Q: The target is a LytTR family DNA-binding domain-containing protein from Ileibacterium valens.

Target sequence: MLQPRSTEFPIEISYNKVKTIINTKDIAYIESNSRRLEIHCSNGEVHYCSAQLADFFQLMPIWWERVHQSFAINLECIKEVSVSKIKMNNGDVVPISRRYARQAAIRISNYNKVRTLQIPLTKTEEQL

Starting minibinder: QSLRKLISLLKELKKKKGNIEKRRRTMQKFLDEVLEQNPEIAIKIYEKMRSGGFSGYSESDFSKFLKEASEIISQ

Here is the predicted structure of the unmutated complex.
């Protein structure tokens, strides 16, 4: 097998005593607002979680990164990167704050090299 | 020698076993340095992490990462 298939893992989240199981591969980014986490999925679904972003982020695969005091993103789900913003694959735009910008740029650049090198050489344009 | 450097990097990472603080950043630095030295090895390690369904946060995940990385670097 030349290229193993990607598999991430389920996590359990809890909000108002309701438990939900989500696979980390399906999550594009997580936003913290005053009282809860918003878990934004690639398909546009939003789930809620009673947790602090710093603690929750540590449960994510190593290709997740903090980009703002209130945002962590899945580097597999980046569609576009600009100076101060990241467009995710669900169409949402995530800000990059100054405190996180240097480390986020390093992580994005290095992981993008991994993503690029994993692309099959023979059929990328003809995958219909 | 590229292989000797990778083995040395892995030994430094193993010192974080049982110490959860900053472990994620140390793993990221390790993978970035492996990527610089030998991209094929780095890609194989990332592929194992993805297919194995582990993060690196728990001690069991970290032990699994160390095992897989060691096997890839040694082969």
């Amino acid at each position: 097998m030349l290229q193993p298939r990607s598999t991430e893992f389920p996590i359990e989240i809890s909000y108002n005593k309701v438990k939900t199981i989500i696979n980390t591969k399906d999550i594009a980014y997580i936003e913290s607002n005053s009282r809860r986490l918003e878990i934004h999925c690639s398909n546009g679904e939003v789930h809620y979680c009673s947790a602090q972003l710093a603690d929750f982020f540590q449960l994510m695969p190593i290709w997740w990164e903090r980009v703002h005091q209130s945002f962590a993103i899945n580097l597999e789900c980046i569609k576009e990167v600009s100076v101060s913003k990241i467009k995710m694959n669900n169409g949402d735009v995530v800000p990059i704050s100054r405190r996180y910008a240097r480390q986020a740029a390093i992580r994005i650049s290095n992981y993008n090299k991994v993503r690029t090198l994993q692309i099959p050489l023979t059929k990328t344009e003809e995958q219909l | 020698q590229s292989l000797r450097k990778l083995i040395s990097l892995l030994k430094e990472l193993k010192k974080k076993k049982g110490n959860i603080e900053k472990r994620r950043r140390t793993m990221q630095k390790f993978l970035d340095e492996v990527l610089e030295q030998n991209p094929e090895i780095a890609i194989k390690i990332y592929e194992k992490m993805r297919s194995g369904g582990f993060s690196g946060y728990s001690e069991s995940d970290f032990s699994k990462f160390l095992k897989e990385a060691s096997e890839i670097i040694s082969q």

A: All structures and outcomes here are computed predictions, untested by experiment.

Q: What consequence does p.Gln28Ser/p.Leu35Thr in the binder have for binding?

A: Predicted binding becomes stronger. Both sites lie in helix 2. Ser28 keeps the glutamine's packing against target Ile62 and Arg107 but gives up its hydrogen bonds. Thr35 still meets target Asn110 and Lys113, though no longer Val114. Small polar side chains may suit this face, but neither substitution can be credited alone. This variant becomes the parent, the design on which further substitutions are made.

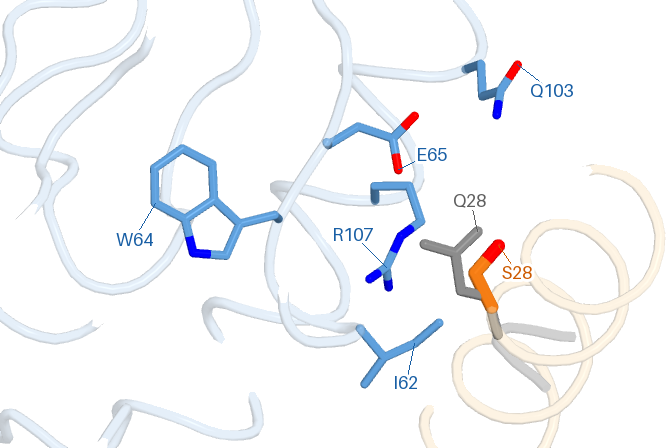
Binder p.Gln28Ser near target Ile62, Glu65 and Arg107, with the old side chain gray, the new one orange and target residues blue. Here and below, any dashes link polar atoms that lie close in one sampled model; some don't hold up in repeat predictions, and the text doesn't count them.

Q: How does p.Ser28Glu/p.Arg50Lys/p.Ser70Glu affect the thermodynamic favourability of binding?

A: It is predicted to be about the same, so the parent stays. In helix 3, Lys50 reproduces the arginine's contacts: packing against target Trp63, a salt bridge to Glu76 and a hydrogen bond to Tyr111. Glu28 keeps the serine's packing but brings a like charge near target Glu65. Position 70 makes no lasting contact.

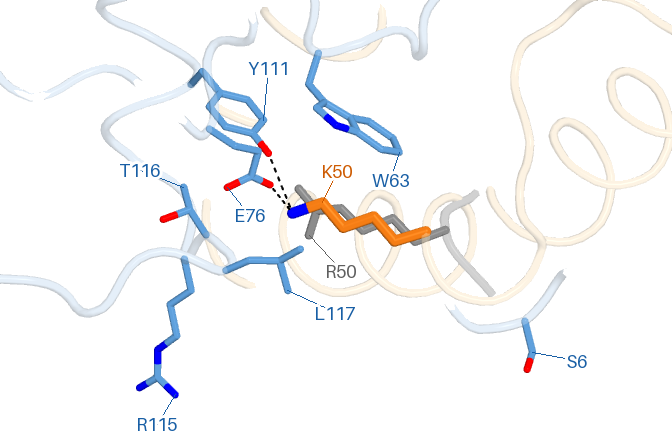
Binder p.Arg50Lys with target Trp63, Glu76 and Tyr111.

Q: Is p.Ile43Val/p.Ser55Met/p.Lys64Arg tolerated without loss of affinity?

A: Yes, and predicted affinity even improves, making this the new parent. Val43 in helix 3 keeps the isoleucine's hydrophobic contacts with target Val114 and Leu117 and adds Gln118. Positions 55 and 64 have no stable target contact before or after, so a better fit of valine is plausible, though its effect is not isolated.

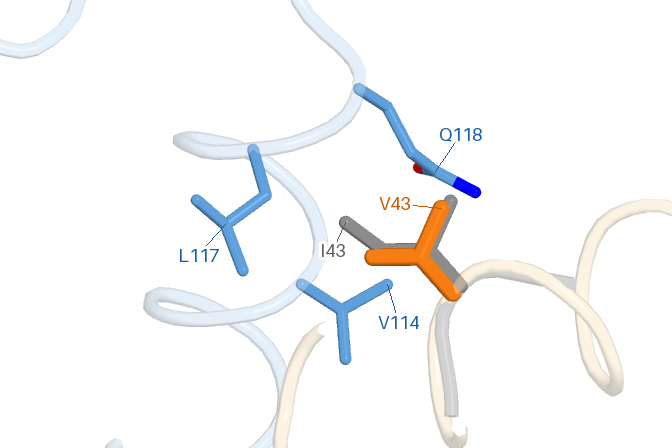
Binder p.Ile43Val with target Val114, Leu117 and Gln118.

Q: Would you call the p.Pro39Leu/p.Arg50Lys variant a stronger or weaker binder?

A: Far weaker, by prediction, and it is set aside. In the parent, Pro39 begins helix 3 and rests against target Leu117. The variant cannot be placed reliably on the target, so its contacts are unknown. Since Lys50 appears earlier without evident harm, suspicion falls on Leu39.

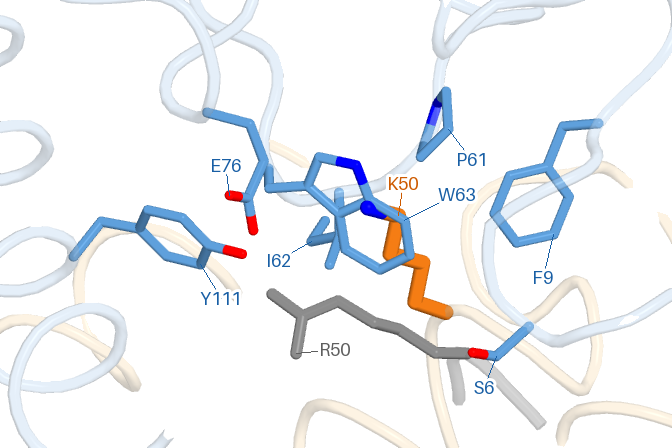
Binder p.Arg50Lys, overlaid on the parent's pose, with target Trp63, Glu76 and Tyr111.

Q: True or false: p.Leu13Gln/p.Ile20Ala/p.Pro39Leu would cost the binder some binding.

A: True, and the predicted loss is large. Again no dependable binding arrangement emerges. The parent's Leu13, in helix 1, has no regular target partner, while Ile20 lies against target Gln58. Either change could matter, but Leu39 is the feature shared with the previous variant.

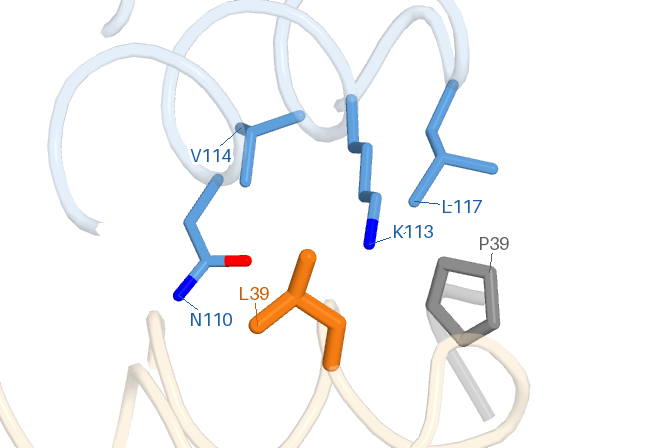
Binder p.Pro39Leu with target Lys113, Val114 and Leu117.

Q: What does p.Pro39Leu/p.Ile41Val/p.Arg50Lys do to binding?

A: Modelled binding becomes much weaker, with the binder's placement again uncertain. The parent's Ile41 does not steadily engage the target. All three Leu39 variants fare alike, suggesting that proline's rigid ring helps set the start of helix 3 as well as touching target Leu117.

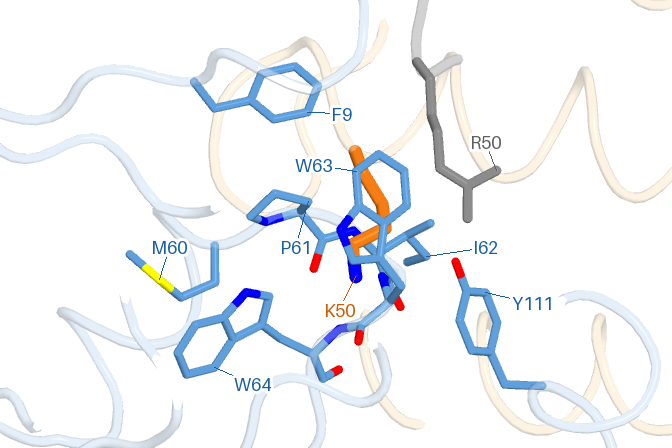
Binder p.Arg50Lys, overlaid on the parent's pose, with target Ile62, Trp63 and Tyr111.

Q: How is the favourability of binding affected by p.Arg25Phe/p.Asp32Glu/p.Glu40Tyr?

A: It goes down in the prediction. Phe25 cannot keep the arginine's salt bridge to target Glu65, and the longer Glu32 loses the aspartate's bridge to target Arg107. Tyr40 gains packing against target Leu117, and binder Glu36 pairs with target Lys113, but these apparently do not make up for the original charge pairs.

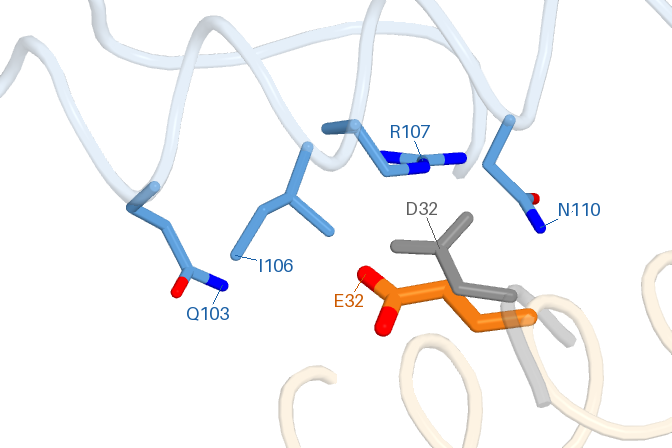
Binder p.Asp32Glu with target Ile106, Arg107 and Asn110.

Q: Is p.Met49Lys/p.Phe54Gln/p.Tyr57Trp tolerated without loss of affinity?

A: No, predicted affinity falls sharply. Lys49 still meets target Ile62, but the binder's loop largely lets go. Phe54 covers target Phe9, Leu59, Met60 and Pro61, whereas polar Gln54 only grazes Phe9. Trp57 loses the tyrosine's packing and its hydrogen bonds to the backbone of target Met60 and Ile62. The loop changes are the likelier cause.

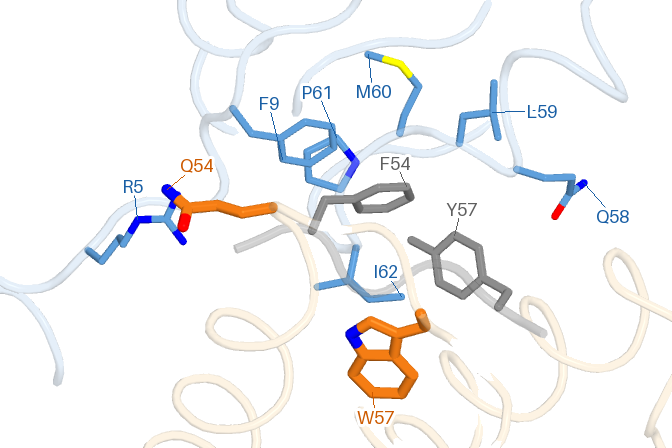
Binder p.Phe54Gln/p.Tyr57Trp with target Phe9 and Gln58 through Ile62.

Q: Would p.Ser28Glu/p.Arg50Gly/p.Phe54Tyr give a stronger or weaker binder?

A: Weaker, as modelled, and the binder shifts on the target. Gly50 has no side chain to reach target Trp63, Glu76 or Tyr111. Tyr54 leaves the phenylalanine's hydrophobic patch and just brushes target Ile62. Glu28 again sits near the like charge of target Glu65, but it also occurs in a neutral variant, which points more toward the other two substitutions.

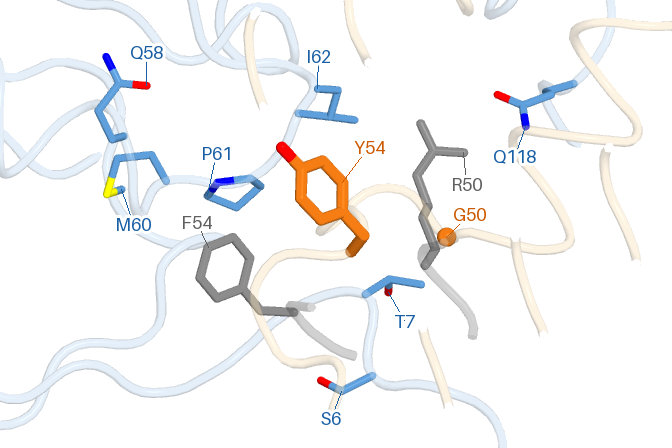
Binder p.Arg50Gly/p.Phe54Tyr with target Thr7, Pro61 and Ile62.

Q: True or false: p.Asn38Asp/p.Arg50Lys would cost some binding.

A: False; predicted binding is about the same, and the parent is kept. Loop position 38 has no persistent target contact with either side chain. Lys50 again holds target Trp63, Glu76 and Tyr111, here adding Thr7, which suggests that either long, positively charged residue can serve.

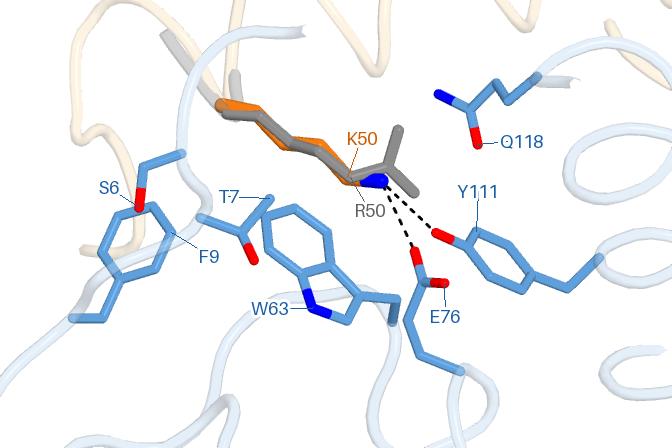
Binder p.Arg50Lys with target Thr7, Trp63, Glu76 and Tyr111.

Q: What consequence does p.Thr35Ser/p.Tyr46Leu/p.Arg50Ile have?

A: Binding is expected to weaken. Tyr46 in helix 3 nestles against target Ile62, Trp63, Tyr111 and Val114, a surface the smaller leucine hardly reaches. Uncharged Ile50 trades the arginine's partners for target Arg5, Ser6 and Thr7, and Ser35 loses target Lys113. Each loss could contribute.

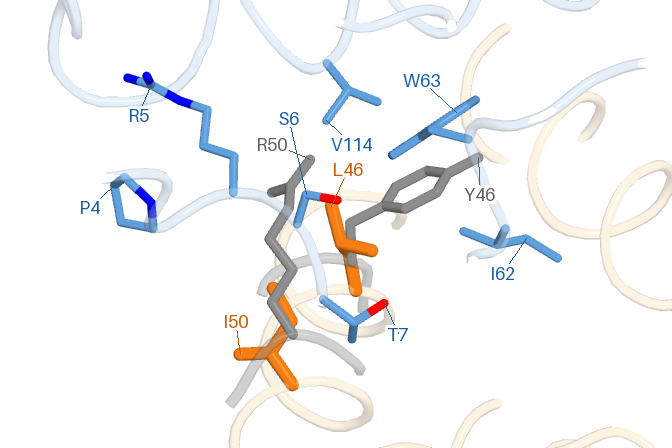
Binder p.Tyr46Leu/p.Arg50Ile with target Arg5, Ser6, Ile62, Trp63 and Val114.

Q: How does p.Val43Trp/p.Met49Tyr/p.Arg50Tyr affect the favourability of binding?

A: Computed favourability drops steeply. Trp43 keeps the valine's partners and adds target Leu2, but Tyr49 loses the methionine's contact with target Ile62, and Tyr50 forfeits the arginine's salt bridge, hydrogen bond and packing. Rigid rings seem poor replacements for these two flexible side chains.

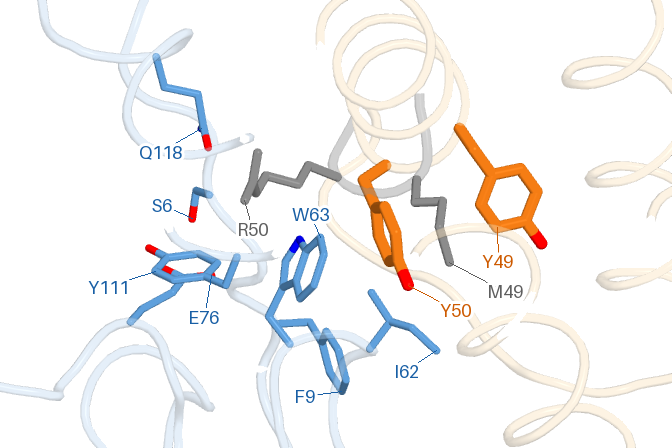
Binder p.Met49Tyr/p.Arg50Tyr with target Ile62, Trp63, Glu76 and Tyr111.

Q: Is p.Arg4Lys/p.Arg25Lys/p.Ser28Gln tolerated without loss of affinity?

A: No, affinity is predicted to fall. Lys25 keeps the positive charge yet loses the bridge to target Glu65, perhaps for lack of arginine's reach. Gln28 hydrogen-bonds to the backbone of target Ile62 and Trp64, but binder Asp32 loses packing against target Ile106 and Arg107. Position 4 stays out of the interface. Added hydrogen bonds do not guarantee a gain.

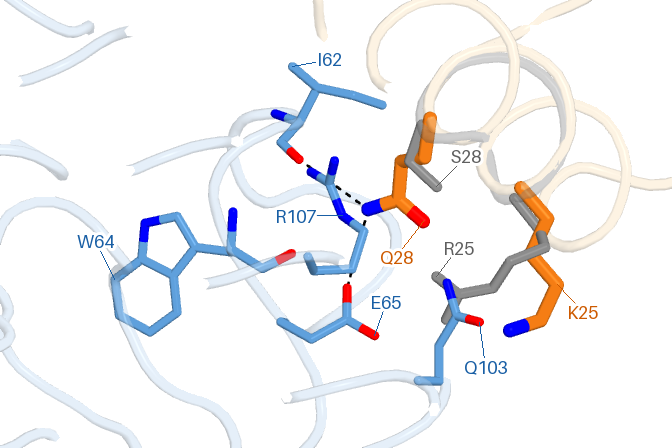
Binder p.Arg25Lys/p.Ser28Gln with target Ile62, Trp64, Glu65 and Arg107.

Q: With p.Glu21Phe/p.Glu36Arg/p.Glu47Arg, is the binder stronger or weaker?

A: Weaker, in the prediction. Phe21 makes fuller contact with target Gln58, but Arg36 loses the glutamate's hydrogen bond to target Asn110. Position 47 only skims target Gln118 either way. The lost bond may be responsible, as may the considerable shift toward positive charge.

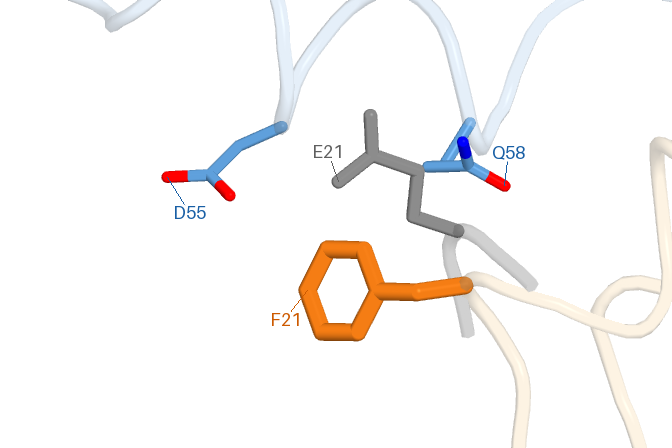
Binder p.Glu21Phe with target Asp55 and Gln58.

Q: True or false: p.Arg24Lys/p.Thr35Asn/p.Glu47Leu would cost some binding.

A: True; modelled binding is far weaker, and the binder sits differently. Arg24 in helix 2 hydrogen-bonds to the backbone of target Phe57, Met60, Pro61 and Trp64. Lys24 keeps none of this and ends up near the like charge of target Arg99. Asn35 bonds to target Ser109 and Asn110, and Leu47 meets target Ile62. Lysine's single amine probably cannot replace arginine's branched array of donors, although all three substitutions may contribute.

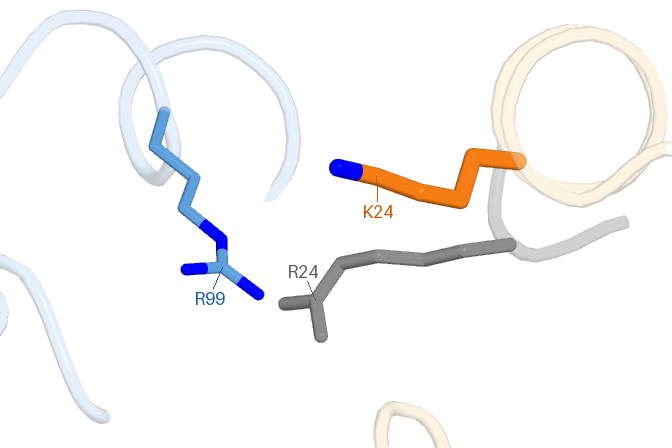
Binder p.Arg24Lys with target Arg99, the parent overlaid on the variant's pose.

Q: What does p.Arg23Tyr/p.Phe54Pro do to binding?

A: Predicted binding becomes weaker. Position 23 has no settled target contact in either form, while Pro54 abandons the hydrophobic patch around target Phe9 and Leu59. Binder Tyr57 also loses target Gln58, so proline may reshape the loop as well as removing its phenyl ring.

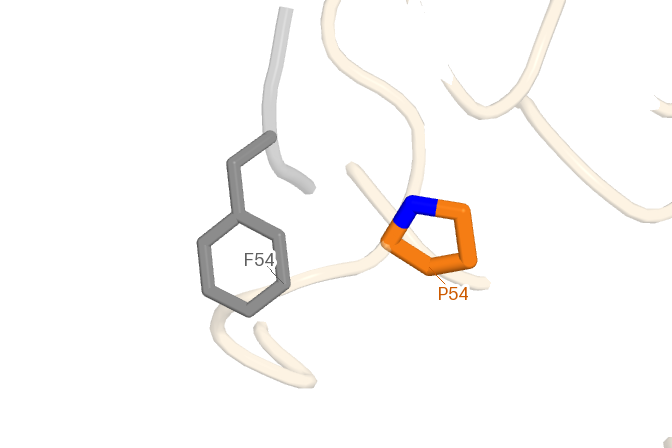
Binder p.Phe54Pro, with the parent overlaid on the variant's pose.

Q: How is the favourability of binding affected by p.Ala42Val/p.Arg50Met/p.Phe54Lys?

A: It is computed to fall a long way. Val42 sits more fully against target Val114, but Met50, long yet uncharged, loses the arginine's partners and merely brushes target Thr7. Lys54 retains only target Phe9 from the hydrophobic patch. Those losses probably outweigh the added packing.

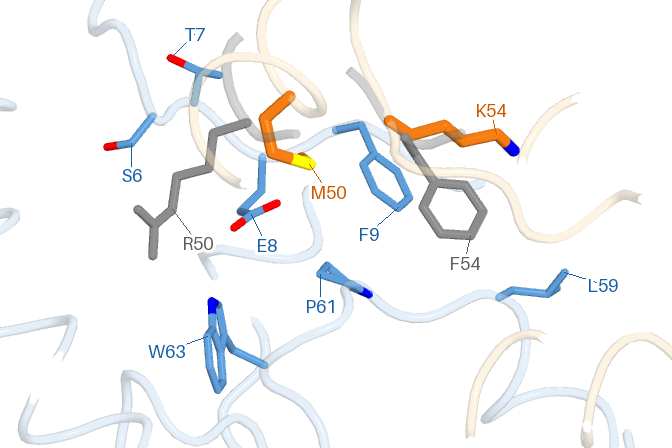
Binder p.Arg50Met/p.Phe54Lys with target Thr7, Phe9, Leu59 and Trp63.

Q: Is p.Arg50Val/p.Phe54Pro tolerated without loss of affinity?

A: No, expected affinity declines. Val50 makes only glancing contact with target Arg5 and Ser6 and cannot pair with Glu76. Pro54 meets target Arg5 and Phe9 but leaves Leu59 through Pro61. This fits a preference for a positive charge at 50 and phenylalanine at 54, without separating the two.

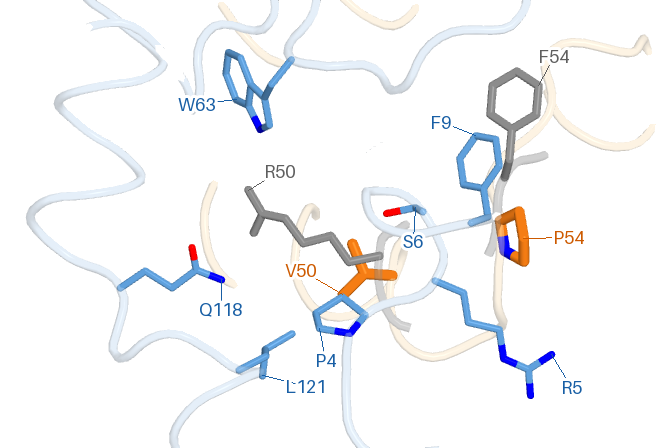
Binder p.Arg50Val/p.Phe54Pro with target Arg5, Ser6, Phe9 and Trp63.

Q: Would p.Leu9Lys/p.Ile20Ala/p.Gly52Asn give a stronger or weaker binder?

A: Stronger, by prediction, and it becomes the parent. In helix 2, Ala20 replaces the isoleucine's packing against target Gln58 with a backbone hydrogen bond, perhaps because the smaller residue allows a closer approach. Positions 9 and 52 have no steady target partners before or after, so the contacts cannot explain any share they have in the gain.

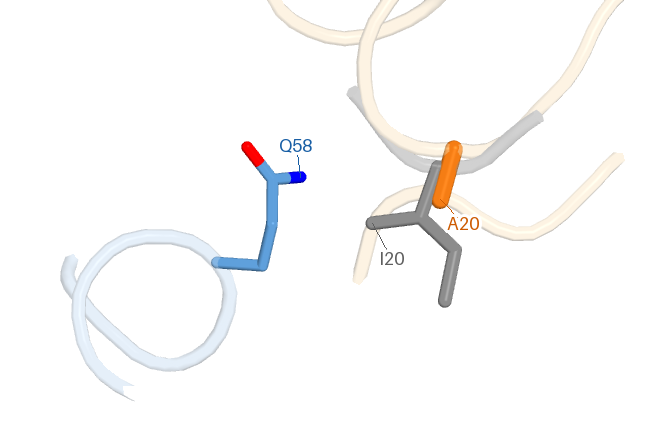
Binder p.Ile20Ala with target Gln58.

Q: Which design is best overall?

A: That latest variant, which is predicted to bind far better than the start, with a confidently modelled interface. It carries p.Leu9Lys/p.Ile20Ala/p.Gln28Ser/p.Leu35Thr/p.Ile43Val/p.Gly52Asn/p.Ser55Met/p.Lys64Arg.

Final sequence: QSLRKLISKLKELKKKKGNAEKRRRTMSKFLDEVTEQNPEIAVKIYEKMRSNGFMGYSESDFSRFLKEASEIISQ

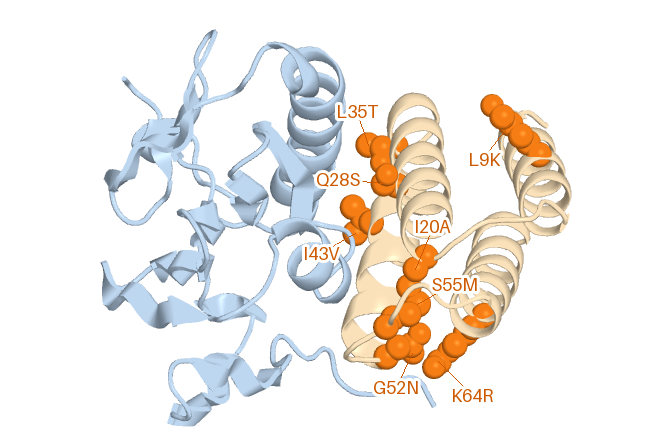
The final complex, with the target pale blue, the binder pale orange and side chains that differ from the start as orange spheres.

Q: What does this target want from a binder?

A: On binder helix 2, the predictions favor Arg24 to bond with the target backbone from Phe57 to Trp64, Arg25 and Asp32 to pair with target Glu65 and Arg107, and Glu36 to bond with target Asn110. Small residues at binder positions 20, 28 and 35 accompany the gains.

On helix 3, they favor Pro39 and compact Val43 beside target Leu117, aromatic Tyr46 and flexible Met49 against target Ile62, and arginine or lysine at 50 for target Trp63, Glu76 and Tyr111. In the binder's loop, Phe54 covers target Phe9 and Leu59, while Tyr57 bonds to the target backbone.

They disfavor variants with leucine at 39, lysine at 24 or 25, an uncharged residue at 50, or replacements for the aromatics at 46, 54 and 57. Because the substitutions come in groups, each single-position preference remains an inference.